Biochemist: The target is a phage ABA sandwich domain-containing protein from Bacillus.

Target sequence: MRSNAVINELIQDRLFNGYKKKITPDECFELLGDIVADELAFDNDGKVVNLKNFAGEMSLALQVVEKLQKDYGLNFYLSREHDFIGLEDWCASFDEYEAWAEKPEKATCLAALKALKIR

Starting antibody Fv, numbered sequentially along each chain: VH: QVQLVESGGGVVQPGRSLRLSCAASGFRSFLYDMHWVRQAPGKGLEWVAIINALFDDKYYADSVKGRFTISRDNSKNTLHLQMNSLRAEDTAIYYCARDRHNVTDGVLGGLMDVWGQGTTVTVSS VL: QSVLTQPPSVSEAPRQRVTISCSGSSSNIGGSDVNWYQQFPGKAPKLLIYYNNKRPSGVSDRFSGSKSGTSASLAISGLQSEDEAYYYCAAWDDSSSVIVFGGGTKLTVL

Modelled complex:
């Protein structure tokens, strides 16, 4: 797994009511006082926010767990498993929606996205 | 006992179409990124296509883009490859494979932990 | 022509050690993990090494993988006749958004 950015953007968008959108140079200057980006993350009030690294920090991934349990009543499971194929990896699930990754925080966020996509 | 079984291969003339199927058992294939990989006679492995679990986004090798379509039927737990406008260079054994991880919008994949046995496609005049 | 470069063949005597190289670029091996696949003639490929250097259970510790910069290497020690197979490296290529395989290396045990 290489990029957390896409995972983090989707988590913010789908679960925490933030979003990213492309912006013009004029919009960037108005929002930030400089032209330093062509895309920014926003909250529900339209304010620029820092995109949290949910998939790269376990403490942030646990906020995803709490939000899914609160909003959807999903049961969370996380294990370090040696499966029958013989690979040892982190497995996270929200009910039946499982994902595997080398890092537990990434597995957690991927499983969350699977549960959110299907709902 | 996770298993993948390909079918639908055969001998066809250039310009014709074939549809390959891959039956998954022991896991729900819609939770996984799924690949097609082919191997021409006496040649190496060539990646063909992926379908992403998160959004059903589809990516193709340049050699098949516009001619092949990957899809899946979640109710039957099957993966498909629709191959149109077949050419002699499409002659190969076609494997389906499960990706251990998930690719999001063309980012990281390629840990193919489960492979099928392959189905042979021969395109000849 | 494969994006990842492997020698077409390597050979070595039984009980000896051989290495199979896999050369790539910053857009693939330099930025993503390398996986290795073993393929016996007439059989499907099988995952041999994942996350650059990890072995699935059931894969002998005679097999080891490594990665440095934009290159990867598969080492096989204590060579046995049953190690004769084709070996492929694979990685994600970020610049083209595809999976790239090496051209494959045929191992012959002399």
């Amino acid at each position: 797994m290489r990029s957390n950015a896409v995972i983090n953007e989707l988590i913010q968008d789908r679960l925490f009511n933030g979003y990213k959108k492309k912006i013009t140079p004029d919009e960037c200057f108005e929002l930030l006082g400089d032209i330093v980006a062509d895309e920014l993350a926003f909250d529900n009030d339209g304010k620029v926010v820092n995109l949290k690294n949910f998939a790269g920090e376990m403490s942030l991934a646990l906020q995803v767990v709490e939000k899914l349990q609160k909003d959807y009543g999903l049961n969370f499971y996380l294990s370090r498993e040696h499966d029958f194929i013989g690979l040892e990896d982190w497995c996270a699930s929200f009910d039946e929606y499982e994902a595997w990754a080398e890092k537990p925080e990434k597995a957690t966020c991927l499983a969350a996205l699977k549960a959110l996509k299907i709902r | 006992q996770v298993q993948l079984v390909e079918s639908g291969g055969g001998v066809v003339q250039p310009g014709r179409s074939l549809r390959l199927s891959c039956a998954a058992s022991g896991f729900r294939s819609f939770l996984y990124d799924m690949h097609w990989v082919r191997q021409a006679p006496g040649k190496g492995l060539e990646w063909v296509a992926i379908i992403n679990a998160l959004f059903d986004d589809k990516y193709y090798a340049d050699s098949v883009k516009g001619r092949f379509t990957i899809s899946r039927d979640n109710s039957k737990n099957t993966l498909h490859l629709q191959m149109n406008s077949l050419r002699a260079e499409d002659t190969a054994i076609y494997y389906c494979a499960r990706d251990r991880h998930n690719v999001t919008d063309g980012v990281l994949g390629g840990l193919m932990d489960v492979w099928g046995q392959g189905t042979t496609v021969t395109v000849s005049s | 022509q494969s994006v990842l470069t492997q020698p077409p063949s390597v050979s070595e005597a039984p009980r000896q050690r051989v290495t199979i190289s896999c050369s790539g670029s910053s857009s693939n091996i330099g930025g993503s993990d390398v996986n290795w696949y073993q393929q016996f003639p007439g059989k499907a490929p099988k995952l041999l090494i994942y996350y650059n250097n990890k072995r699935p259970s059931g894969v002998s510790d005679r097999f080891s993988g490594s990665k440095s910069g934009t290159s990867a290497s598969l080492a096989i020690s204590g060579l046995q006749s049953e190690d004769e197979a084709y070996y492929y490296c694979a990685a994600w290529d970020d610049s083209s958004s595809v999976i790239v395989f090496g051209g494959g290396t045929k191992l012959t045990v002399l």

Structural biologist: The structures and binding changes all come from a model's assessment of each interface, not from measurement.

Biochemist: What does light Y50F do?

Structural biologist: It gives a large predicted loss, so the starting antibody remains the working design. This framework tyrosine rests against target L87 and hydrogen-bonds to the backbone of target E88. Phenylalanine lacks only the hydroxyl, which suggests that bond matters, though the mutant cannot be placed reliably on the target.

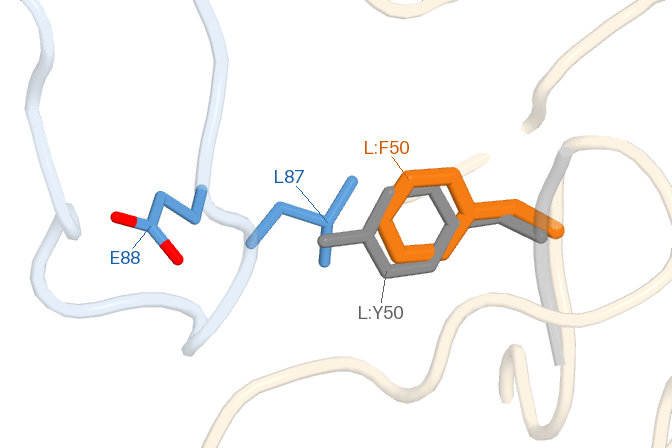
Light Y50F is overlaid on the earlier pose beside target L87 and E88, with the old side chain gray, the new one orange and target residues blue. Dashes in these pictures mark polar contacts in a single prediction; the text counts only contacts that most of the models share.

Biochemist: And heavy L111V + light D94N?

Structural biologist: The predicted loss is again large, and the binding pose uncertain. Beforehand, heavy L111 in CDR-H3 only grazes target L87, while light D94 in CDR-L3 forms a salt bridge with target R2. Valine is shorter and asparagine uncharged, but their effects cannot be separated here.

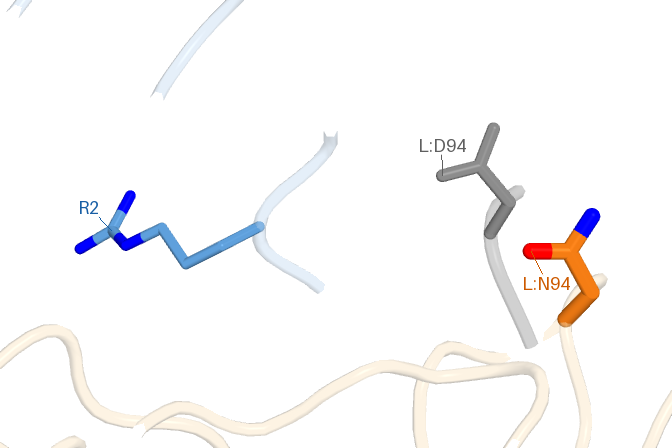
Light D94N is shown with target R2.

Biochemist: How does light K54R fare?

Structural biologist: Predicted binding hardly moves, so lysine stays. This CDR-L2 residue has no consistent partner in the starting complex. Arginine comes near the similarly positive target R80, apparently at little cost.

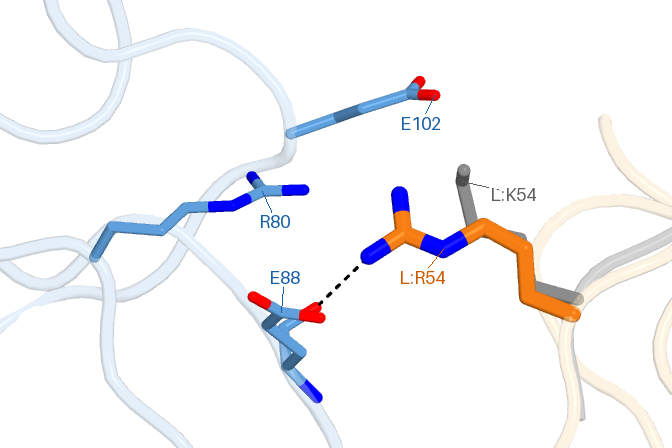
Light K54R appears with target R80, E88 and E102.

Biochemist: What about heavy T104V + light D94S?

Structural biologist: That is a predicted gain, and both mutations enter the working design. In CDR-H3, threonine just brushes target I7, whereas valine nestles against V6 and I7 on a target helix. Trading a hydroxyl for a methyl plausibly suits this hydrophobic patch, though neither mutation is tried alone. Light S94 gives up the salt bridge to target R2, so that pairing looks dispensable.

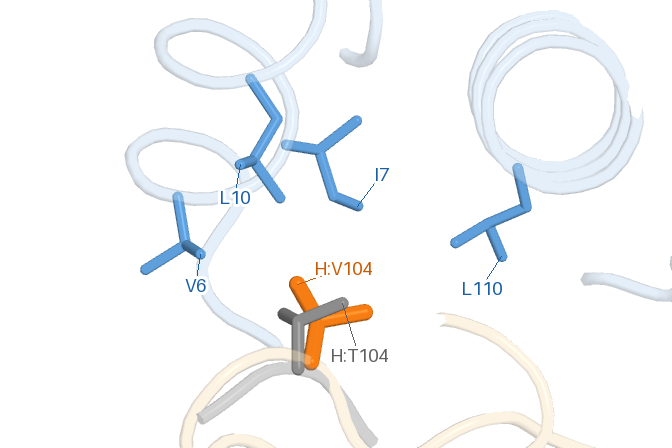
Heavy T104V is shown among target V6, I7, L10 and L110.

Biochemist: What happens with heavy L31N?

Structural biologist: It brings a predicted gain and is carried forward. Like leucine, asparagine at this CDR-H1 position lies against target Y97 and bonds through its own backbone to target K114. It also contacts target E98 and hydrogen-bonds to the backbone of target E96 and E98. An amide can satisfy exposed backbone groups as leucine cannot, which probably explains the gain. Elsewhere, heavy F30 settles against target E96 and Y97, and heavy V104 reaches target S3, while heavy D113 leaves target I85.

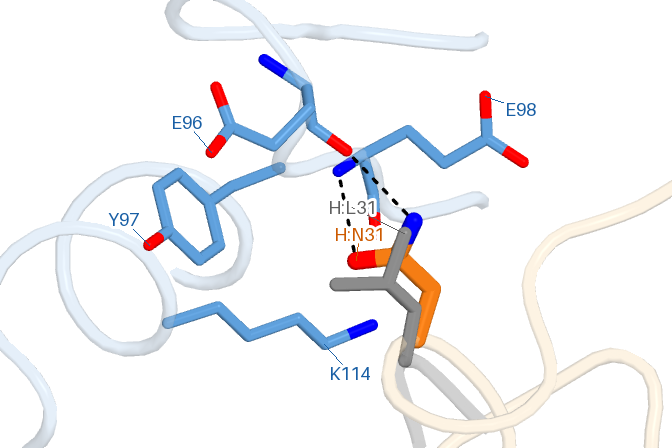
Heavy L31N is drawn with target E96, Y97, E98 and K114.

Biochemist: And heavy F30Y + heavy Y32F?

Structural biologist: The prediction is essentially level, and neither is kept. In CDR-H1, heavy Y30 retains contact with target Y97 but not E96. Heavy F32 still leans on target W100, but loses its packing against target E98 and the hydrogen bonds to both. Some CDR-H3 contacts also shift. The hydroxyl of heavy Y32 seems expendable, at least in this pairing.

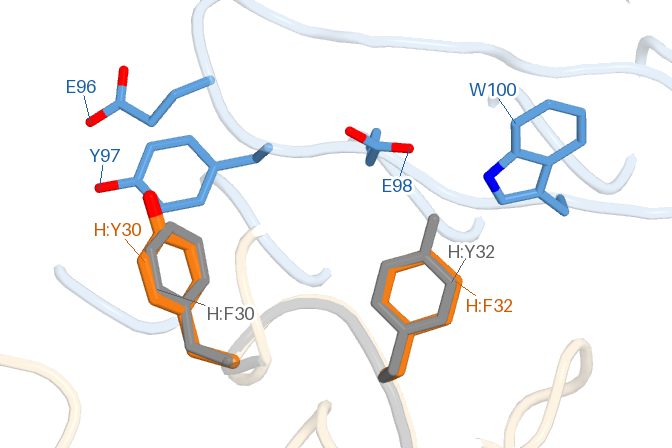
Heavy F30Y + heavy Y32F appear with target E96, Y97, E98 and W100.

Biochemist: What comes of heavy N102T?

Structural biologist: A predicted gain, so it joins the working design. This CDR-H3 position keeps its hydrogen bond to target K114 and now also fits against target L110 and K114. Threonine offers both a hydroxyl and a methyl, which may suit this partly polar, partly greasy helix surface. The gain comes despite neighboring heavy H101 losing contact with target D89 and W100.

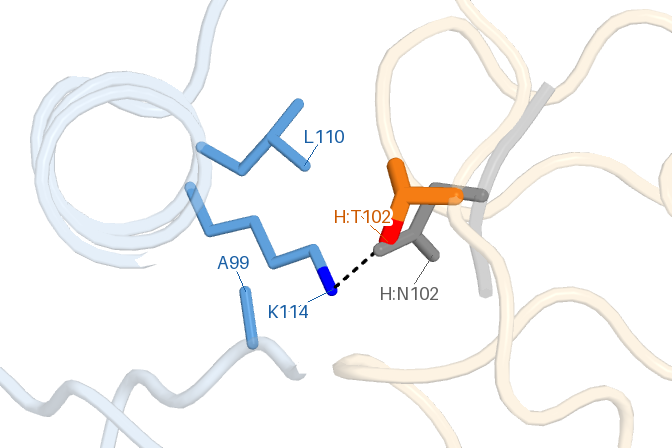
Heavy N102T is shown with target A99, L110 and K114.

Biochemist: What does light S97N do?

Structural biologist: Predicted binding is about the same, and serine stays. Neither residue at this CDR-L3 position engages the target consistently.

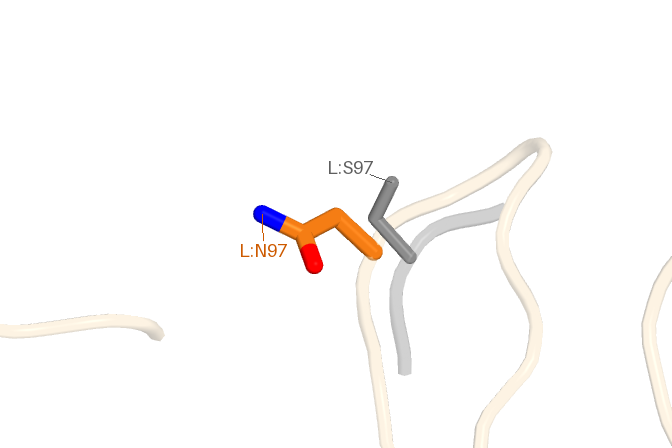
Light S97N is shown with no target residue near enough to draw.

Biochemist: How about heavy N31Y + heavy F55D?

Structural biologist: This mutant suffers a large predicted loss. Tyrosine touches target E96 and Y97 but lacks asparagine's bonds to the target backbone, and heavy F30 shifts from those residues to target K117. In CDR-H2, aspartate exchanges phenylalanine's contacts with target L10, I118 and R119 for a salt bridge to target R14. Either mutation, or both, could be responsible.

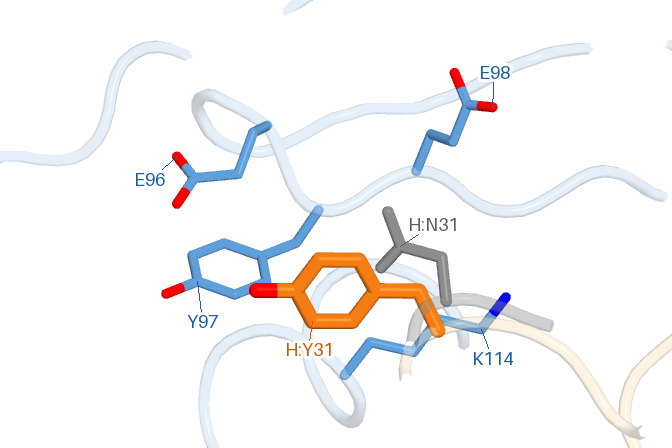
Heavy N31Y is drawn beside target E96, Y97, E98 and K114.

Biochemist: And heavy Y32R?

Structural biologist: A loss is predicted, so tyrosine remains. Arginine still lies against target W100, but gives up the hydrogen bonds and the contact with target E98. Phenylalanine sheds the same contacts in the earlier double mutant without a net penalty, so the likelier cause is the missing aromatic ring or the added charge.

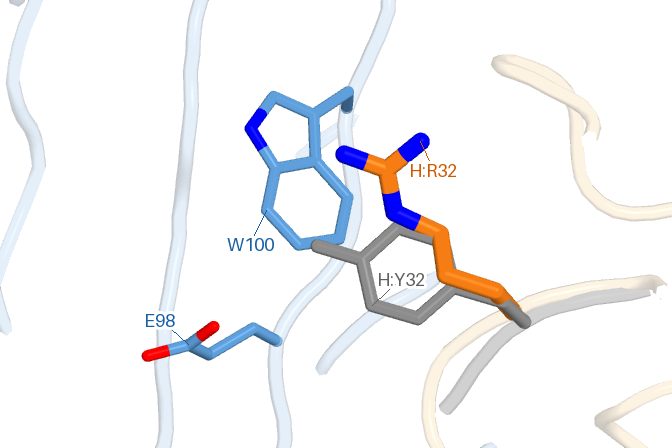
Heavy Y32R appears with target E98 and W100.

Biochemist: What is the effect of heavy F55H?

Structural biologist: There is no appreciable predicted change, and it is not adopted. Histidine merely skims target R14, abandoning phenylalanine's contacts with target L10, I118 and R119. Those contacts therefore seem to contribute little, and their removal alone is unlikely to explain the loss in the mutant containing heavy F55D.

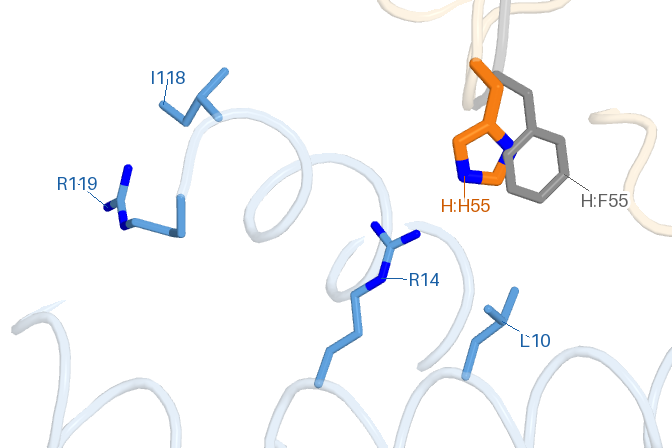
Heavy F55H is shown with target L10, R14, I118 and R119.

Biochemist: What about heavy D105P + heavy L111H?

Structural biologist: Together they produce a large predicted loss. Heavy D105 touches target S3 and bonds through its backbone to target R2, whereas proline contacts target V6 instead. Histidine loses leucine's faint contact with target L87. Proline restricts the backbone and might distort CDR-H3, but these modest contact changes do not establish the cause.

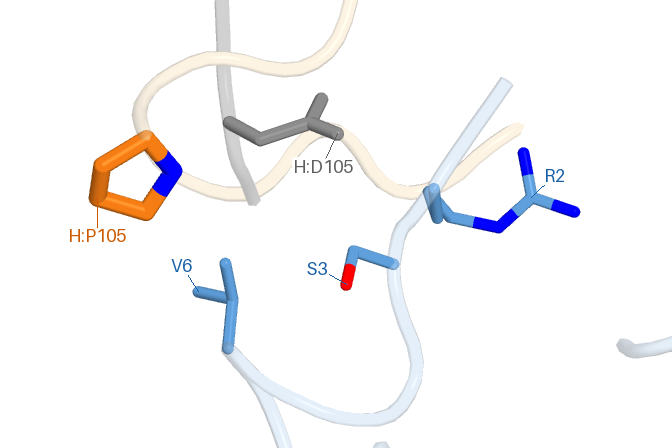
Heavy D105P is drawn with target R2, S3 and V6.

Biochemist: How does light Y51K fare?

Structural biologist: It comes out about even in predicted binding, so tyrosine is retained. In CDR-L2, a salt bridge to target E102 replaces ring packing against that residue, and heavy L111 closes in on target L87. The old and new interactions may be of similar worth.

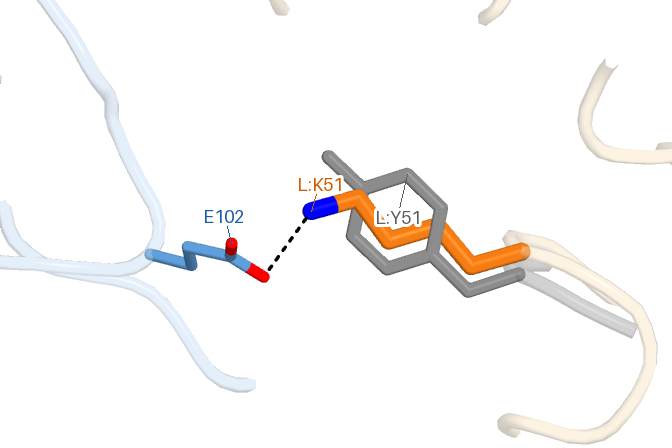
Light Y51K appears beside target E102.

Biochemist: And heavy N31W + heavy D105Q?

Structural biologist: The result is a large predicted loss. Tryptophan contacts target E96, Y97 and I118 but forfeits asparagine's bonds to the target backbone. Heavy F30 again shifts to target K117, and heavy Y32 loses its packing with target W100. Glutamine trades target R2 and S3 for V6. Both mutants with a bulky ring at heavy 31 rearrange CDR-H1, which suggests crowding, although each carries a second mutation.

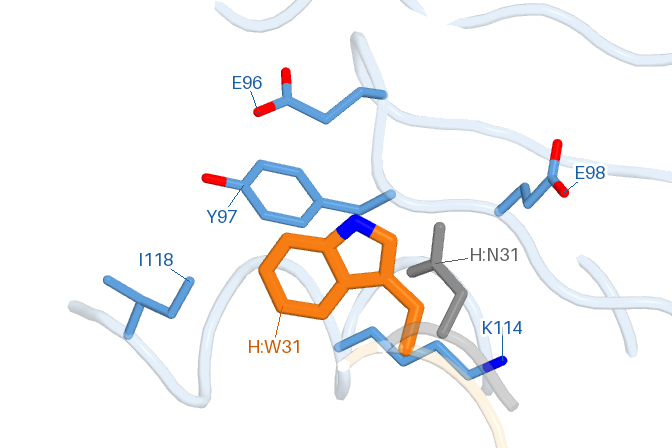
Heavy N31W is shown with target E96, Y97, E98, K114 and I118.

Biochemist: Which design is best overall?

Structural biologist: The one carrying heavy L31N + heavy N102T + heavy T104V + light D94S. It shows a large predicted gain over the start, with a confidently modelled interface.

Its sequence is: VH: QVQLVESGGGVVQPGRSLRLSCAASGFRSFNYDMHWVRQAPGKGLEWVAIINALFDDKYYADSVKGRFTISRDNSKNTLHLQMNSLRAEDTAIYYCARDRHTVVDGVLGGLMDVWGQGTTVTVSS VL: QSVLTQPPSVSEAPRQRVTISCSGSSSNIGGSDVNWYQQFPGKAPKLLIYYNNKRPSGVSDRFSGSKSGTSASLAISGLQSEDEAYYYCAAWDSSSSVIVFGGGTKLTVL

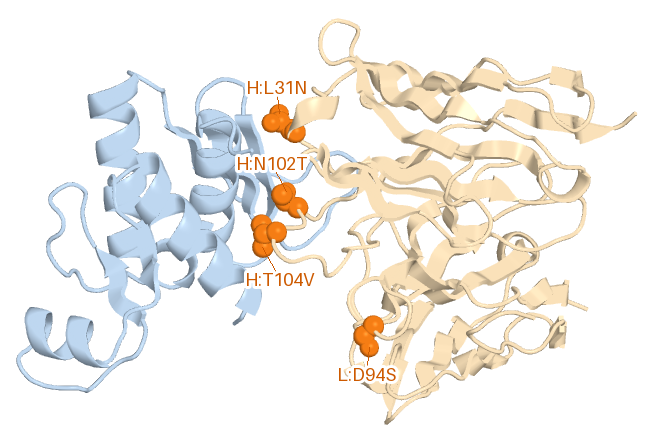
The final complex shows the target in pale blue and the antibody in pale orange, with mutated side chains as orange spheres.

Biochemist: So what does this target want from a binder?

Structural biologist: The predictions favor a small amide at heavy 31 to bond with the target backbone at E96 and E98, and an aromatic ring at heavy 32 against target W100. Along the target helices, they favor threonine at heavy 102 and probably a compact hydrophobic residue at heavy 104. On the loop around target L87, they favor tyrosine at light 50, hydroxyl included. Heavy R100 forms salt bridges there with target D83 and D89, though no mutant probes it.

Heavy 55 and light 51, 54 and 97 tolerate the single mutations tried, and an added salt bridge brings no automatic benefit. The predictions argue against phenylalanine at light 50 and arginine at heavy 32. Less certainly, since the evidence comes from double mutants, they also discourage bulky rings at heavy 31, aspartate at heavy 55, and replacing heavy D105 or L111.